Researcher: The target is probable 5-hydroxyisourate hydrolase R09H10.3 from Caenorhabditis elegans.

Target sequence: AVPTASISAHVLDISGGSPAGGVQILAYIQQNDDWTKIGSEFTQDNGRVDWVSPDFTLIPGTYRLVYITEPYYKAKNVESFYPYVEVVFNIRDATQHYHVPLTLSPWGYSTYRGS

Starting minibinder: GELELLYYDDDLYMLEYKDEDKDITIYFVLEFYESPNTGDDVYELEITVDKGDEMVAVVVIFN

Co-folded model of the target and the binder:
């Protein structure tokens, strides 16, 4: 089970019809108007990362995830409009679990706060 | 066109419908899991509509 007090992600390659494995996700927290790197994980074969920054203790703040998507598509010989995708969000209750999925194609993406 | 199952596992189904005459593709992503915060079962459906190489609509439905 995915633990509380964590941020998980899931990358789905919708036009390719599968989860996107091997996608690097960089995680940052904002401190004094700068971004401090707190994690770097790769999606598993099922497209998931259970905790984007496993050595970091979650605290309230503004977070940024950077999904390094272009290498994934280059390996498939597919041109993508996006070199990477960034999602910025606030965490006010650091005792909860937060899920930040990315549904991805070469020409569009969507994200939302998952459950 | 017909609805095609592209991928499935215990927690996820991904389906596709194509209307080739209109150059429209509709993707369905259905996920089910237990919420880590509440312990409740969650069902989420995301519907994405592409026209050619343009994503023209996205709808997310939670229960």
């Amino acid at each position: 089970a995915v633990p509380t007090a964590s941020i998980s992600a899931h990358v789905l390659d919708i036009s390719g019809g599968s989860p996107a494995g091997g996608v690097q996700i960089l995680a940052y927290i904002q401190q004094n108007d700068d971004w401090t790197k707190i994690g770097s994980e790769f999606t598993q074969d099922n497209g998931r990362v259970d905790w984007v920054s496993p050595d970091f203790t979650l605290i309230p703040g503004t977070y940024r995830l950077v999904y390094i998507t272009e290498p994934y598509y280059k390996a498939k010989n597919v041109e993508s409009f996006y070199p990477y995708v960034e999602v910025v969000f606030n965490i006010r209750d650091a005792t909860q679990h937060y899920h930040v999925p990315l549904t991805l194609s070469p020409w569009g993406y969507s994200t939302y706060r998952g459950s | 066109g017909e609805l095609e199952l592209l991928y499935y596992d215990d927690d996820l189904y991904m389906l596709e419908y194509k209307d080739e005459d209109k150059d429209i593709t509709i993707y369905f992503v259905l996920e089910f899991y237990e919420s880590p915060n509440t312990g409740d079962d969650v069902y989420e459906l995301e519907i994405t509509v592409d026209k050619g190489d343009e994503m023209v609509a996205v709808v997310v439905i939670f229960n």

Modeller: All structures here, and every verdict on how a mutation affects binding, are computed rather than measured.

Researcher: The first round makes binder mutations S35→N and D53→K. S35 grazes target S115, and loop residue D53 rests against target W107. What happens?

Modeller: The pair is predicted to be helpful and becomes the parent. N35 sits more firmly against S115, while K53 keeps the W107 contact. Asparagine's reach or lysine's long chain beside the ring might explain the gain.

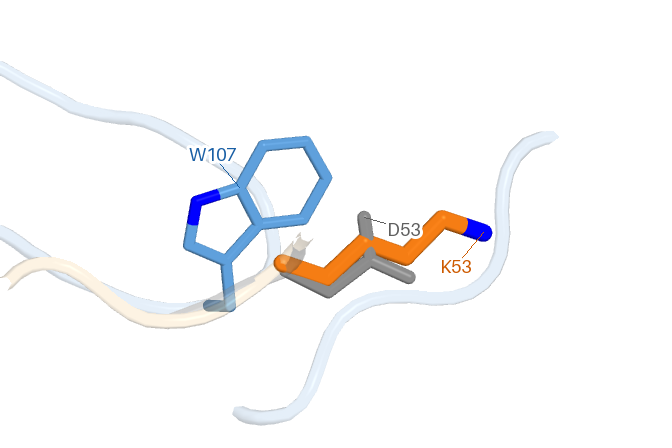
D53→K beside target W107, with the old side chain gray, the new one orange and target residues blue. Only one of the repeated predictions is pictured each time, with dashes for its possible hydrogen bonds; the discussion ignores those that don't recur across predictions.

Researcher: Next come M14→I, E31→I, P36→E and E46→Q. On the target, M14 touches L12, I14, G17 and S18; E31 hydrogen-bonds to H10 and salt-bridges R48; P36 touches V2 and H97; E46 hydrogen-bonds to T103 and S110.

Modeller: This set is inferior by the score. Binder I14 keeps only target G17 and S18, I31 loses both polar interactions, E36 loses V2, and Q46 swaps S110 for target Y112. Losing the salt bridge plausibly contributes.

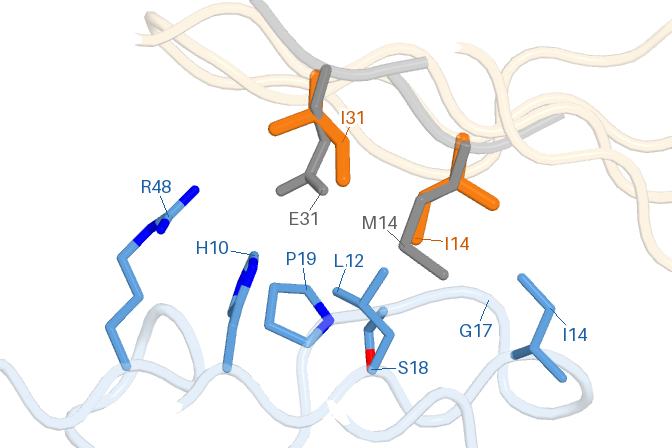
M14→I and E31→I near target H10, L12, G17, S18 and R48.

Researcher: What about F32→M, P36→A, E46→V and F62→R? F32 has no lasting contact, P36 and E46 sit as before, and F62 leans on target Y112.

Modeller: Slightly superior by the score, this becomes the parent. A36 keeps H97 and forms a backbone hydrogen bond with target S115, perhaps because proline's constraint is gone. R62 reaches target G114 and S115, V46 gives up glutamate's hydrogen bonds, and M32 stays uninvolved. No mutation earns individual credit.

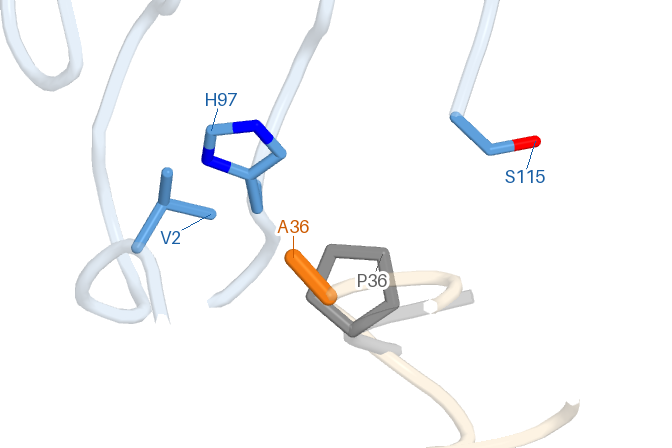
P36→A with target V2, H97 and S115.

Researcher: And Y7→M, where the first strand lies against target S18 and P19?

Modeller: It is predicted to be harmful. Methionine touches the same residues, so the contacts leave this unexplained, though aromatic rings often stack well against proline.

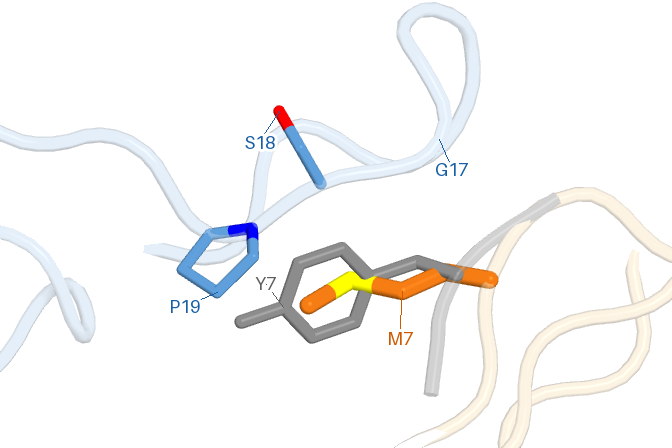
Y7→M with target G17, S18 and P19.

Researcher: Take N35→S, V46→E, D50→F and K53→N. On the target, N35 touches S115, V46 grazes T103 and Y112, and D50 and K53 meet W107, D50 with a hydrogen bond.

Modeller: The result is inferior by the score. E46 regains its hydrogen bonds and N53 keeps W107, but S35 loosens from S115 and F50 leaves W107. Those losses may outweigh the recovery.

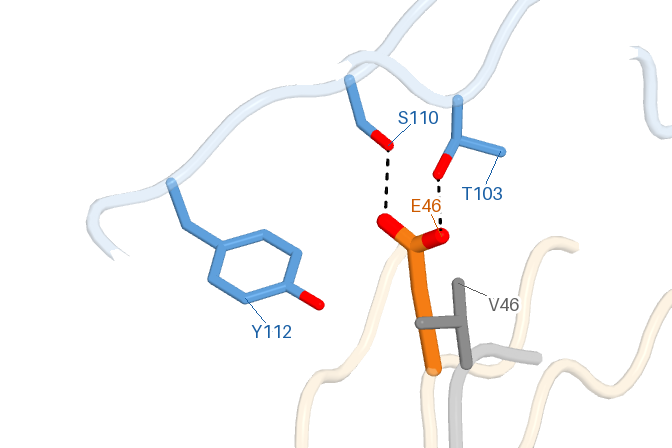
V46→E with target T103, S110 and Y112.

Researcher: Now Y33→L, A36→N, D50→F and M55→H. Their target partners are S115 for Y33, H97 and S115 for A36, W107 for D50, and G108 for M55.

Modeller: Together they are predicted to be very harmful. On the target, N36 adds V2, F50 shifts to G108 and H55 hydrogen-bonds to S110. However, binder positions 33, 35 and 36 all slacken their hold on S115, a possible cause.

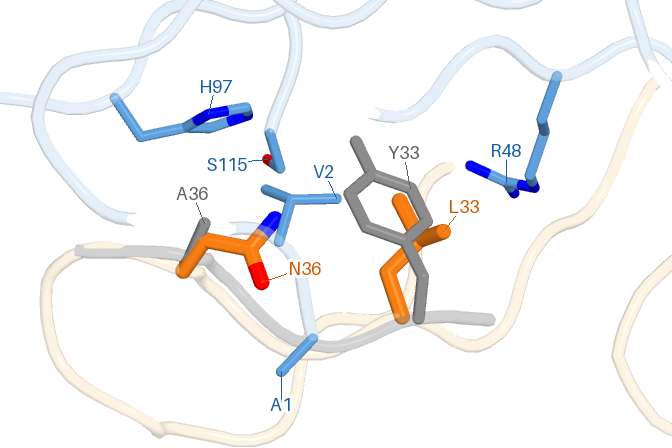
A36→N and Y33→L near target V2, R48, H97 and S115.

Researcher: What of G52→D, in a loop that just brushes target W107?

Modeller: By the score, it is inferior. Aspartate finds no steady partner, and the loop may need glycine's backbone freedom.

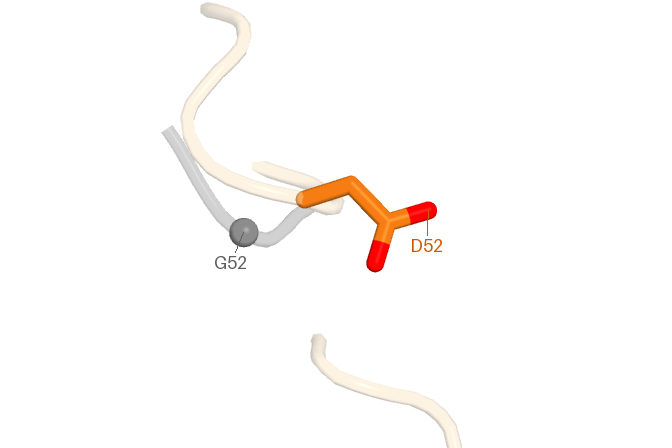
G52→D, with no target residue near enough to draw.

Researcher: Suppose we combine Y17→F and D50→F. Y17 lacks steady target contact, and D50 hydrogen-bonds to target W107.

Modeller: That is predicted to be harmless, without improving on the parent, which stays. F17 remains uninvolved and F50 lies against W107, so ring packing may compensate for the hydrogen bond.

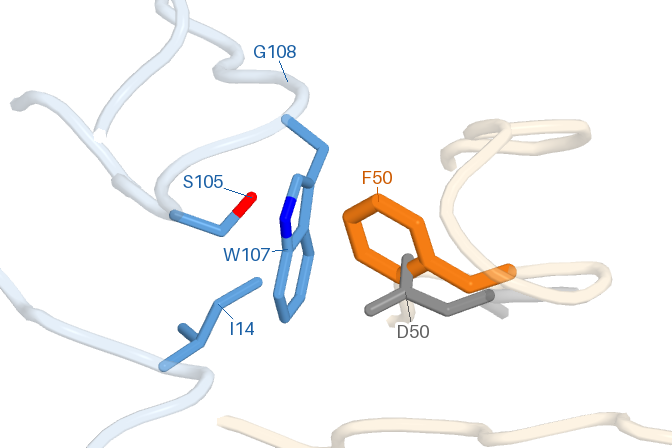
D50→F with target I14, S105, W107 and G108.

Researcher: How about I47→T, E54→D, M55→Q and R62→Q? I47 has no steady partner; on the target, E54 skims W107, M55 touches G108, and R62 holds G114 and S115.

Modeller: The design is far inferior by the score. T47 and D54 lack steady contacts, Q55 keeps G108, and Q62 moves to target Y112 and R113. Besides that shift, a polar threonine at 47 might weaken the binder's fold.

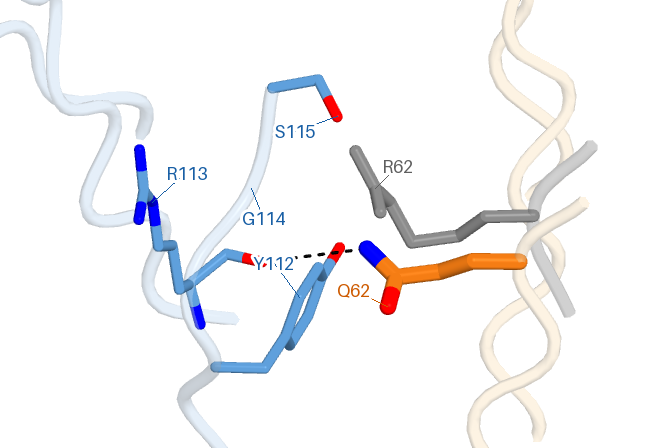
R62→Q with target Y112, R113, G114 and S115.

Researcher: And D50→F with V56→I? D50 meets target W107, while V56 makes no lasting contact.

Modeller: They are about level by the score, so the parent stands. I56 stays off the target and F50 again lies against W107, suggesting that this hydrogen bond is replaceable.

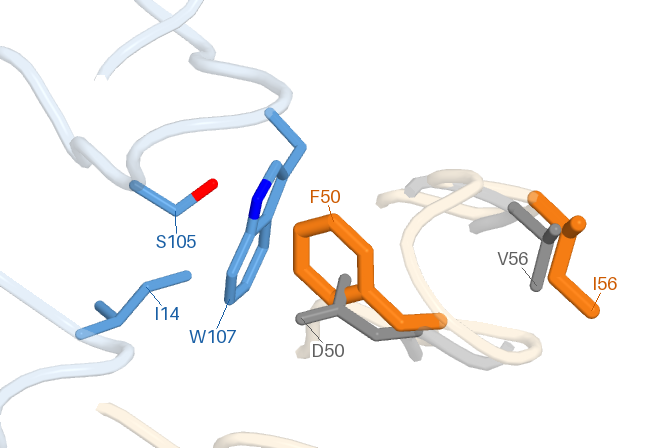
D50→F and V56→I with target I14, S105 and W107.

Researcher: What does R62→Q do alone, given arginine's contacts with target G114 and S115?

Modeller: It is predicted to be harmful. Q62 hydrogen-bonds to the backbone of target R113, while binder E44 loses target Y112. Arginine's contacts also vanish harmlessly in the Y17→F round, so the lost positive charge or the disturbance at E44 seems a likelier reason.

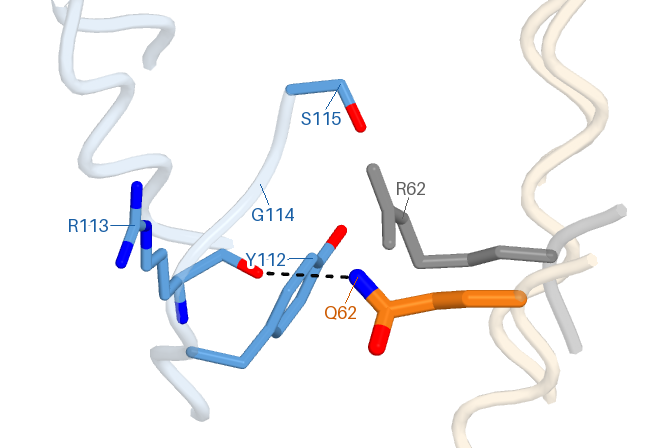
R62→Q beside target Y112 through S115.

Researcher: Consider L6→T, on the first strand, where leucine touches target G17.

Modeller: This is predicted to be slightly helpful and is carried into the parent. Threonine keeps the contact and hydrogen-bonds to G17's backbone. A small hydroxyl side chain probably suits the backbone that glycine leaves exposed.

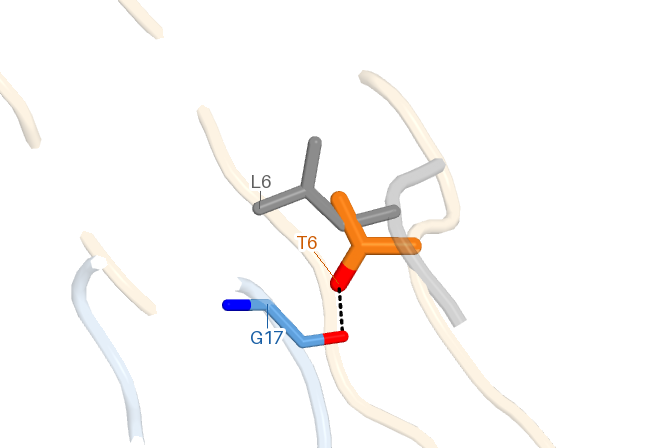
L6→T beside target G17.

Researcher: And E44→V? The glutamate both lies against target Y112 and hydrogen-bonds to it.

Modeller: Valine is inferior by the score. It still touches Y112 but cannot make that bond. Binder E31 bonds to Y112 instead, apparently without making up the loss.

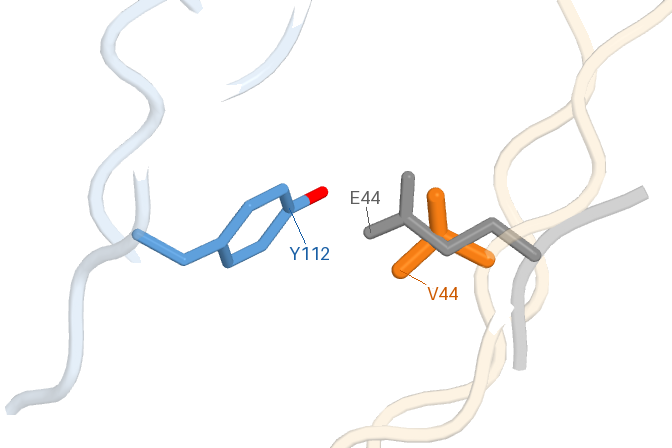
E44→V beside target Y112.

Researcher: Next are L12→T, A36→P, N37→D and M55→D. Binder L12 meets target L12. On the target, A36 touches H97, N37 holds Q96 and H97, and M55 covers G108 and Y109.

Modeller: They are predicted to be very harmful. The binder cannot be placed reliably, so new contacts are unknown. Losing hydrophobic packing and asparagine's hydrogen-bond donor could both matter.

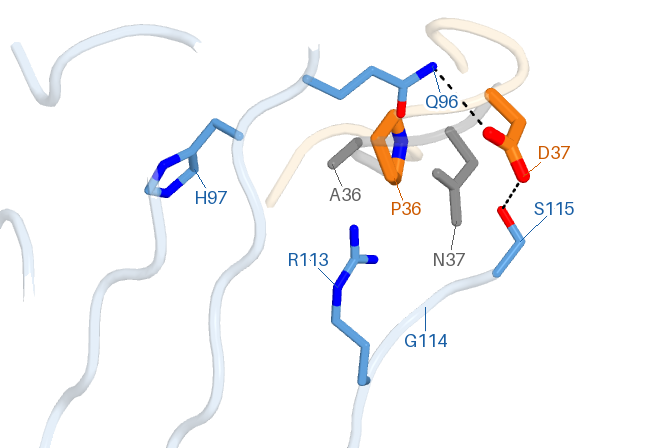
A36→P and N37→D near target Q96, H97 and S115, with the old binder laid onto the new pose.

Researcher: What about Y7→W, Y27→V, D50→V and V60→Y? On the target, Y7 touches S18 and P19, Y27 covers I14 and S15, D50 meets W107, and V60 touches Y112.

Modeller: By the score, this is far inferior. W7 and V50 keep their packing partners, and Y60 adds a hydrogen bond to target S110, but V27 loses S15. Shrinking position 27 or crowding position 60 might be responsible.

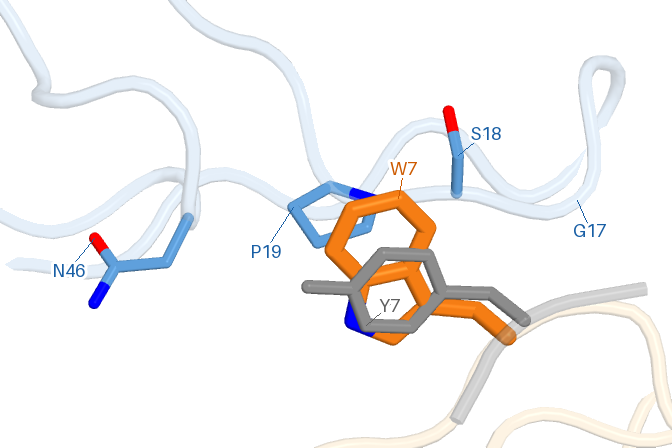
Y7→W with target G17, S18, P19 and N46.

Researcher: Then Y27→L, Y33→Q, N37→Q and V58→H? Y27 and N37 sit as described, Y33 touches target S115, and V58 touches target S110.

Modeller: The combination is predicted to be very harmful. Q37 preserves its contacts and H58 hydrogen-bonds to target T103, but L27 loses S15 and Q33 only skims S115. Removing both tyrosine rings is a plausible cause, though it is not isolated.

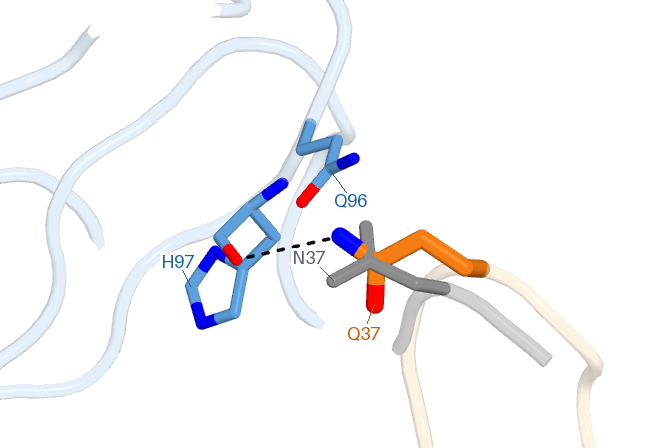
N37→Q with target Q96 and H97.

Researcher: How does E54→V fare, where glutamate hardly reaches target W107?

Modeller: It is predicted to be harmless, and the parent is retained. Valine is equally marginal there, which probably explains the indifference.

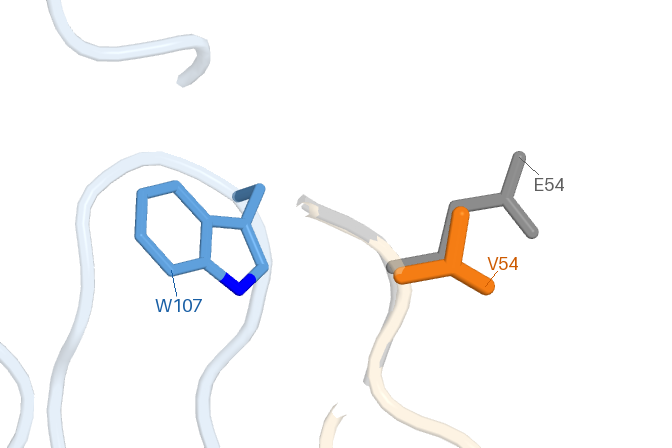
E54→V beside target W107.

Researcher: And V46→Y with K53→Y? V46 rests against target Y112, and K53 against target W107.

Modeller: The pair is far inferior by the score, with no trustworthy placement to read contacts from. Tyrosine may be too bulky at 46, but position 53 could share the blame.

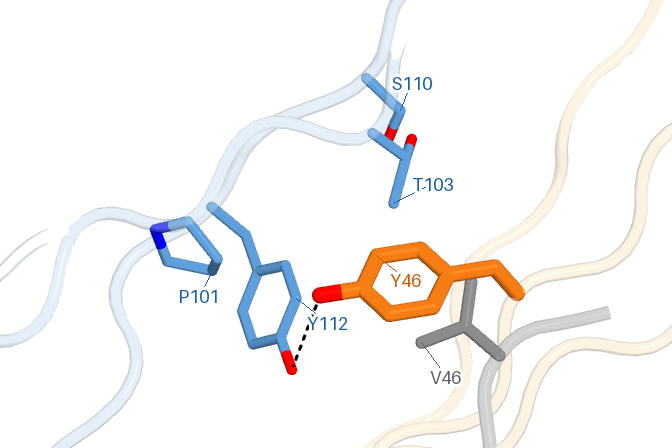
V46→Y with target P101, T103, S110 and Y112.

Researcher: Which design comes out best?

Modeller: The one carrying L6→T, F32→M, S35→N, P36→A, E46→V, D53→K and F62→R. It is far superior to the start by the score, with a confidently predicted interface.

Its sequence: GELELTYYDDDLYMLEYKDEDKDITIYFVLEMYENANTGDDVYELVITVDKGKEMVAVVVIRN

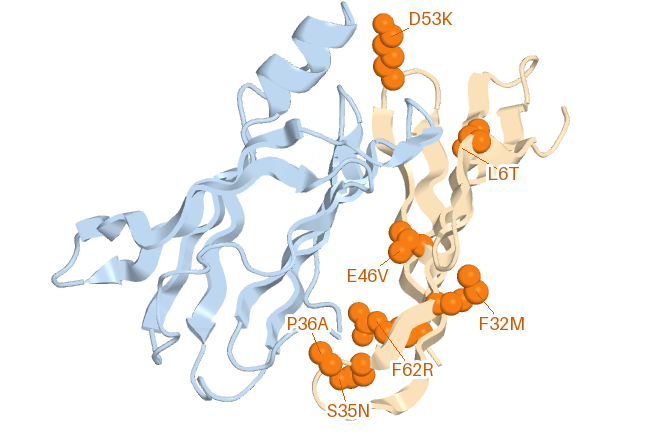
The final complex, with the target pale blue, the binder pale orange and side chains that differ from the start as orange spheres.

Researcher: So what does this target want from a binder?

Modeller: Single mutations give the clearest guidance. The predictions favor threonine at binder position 6 for target G17's backbone, tyrosine over methionine at 7 against target S18 and P19, a hydrogen-bonding glutamate at 44 for target Y112, and arginine over glutamine at 62 near the target's C-terminus.

Grouped mutations more tentatively support hydrophobic binder residues L12, M14 and Y27 over the target stretch from L12 to S18, and M55 over target G108 and Y109. They also favor binder E31 facing target H10 and R48, Y33 and N35 beside target S115, and A36 and N37 beside target H97. Near target W107, binder position 50 can tolerate phenylalanine and 54 valine. The predictions argue against aspartate in place of binder G52 and, less certainly, against a large ring at 46 or smaller residues replacing the tyrosines at 27 and 33.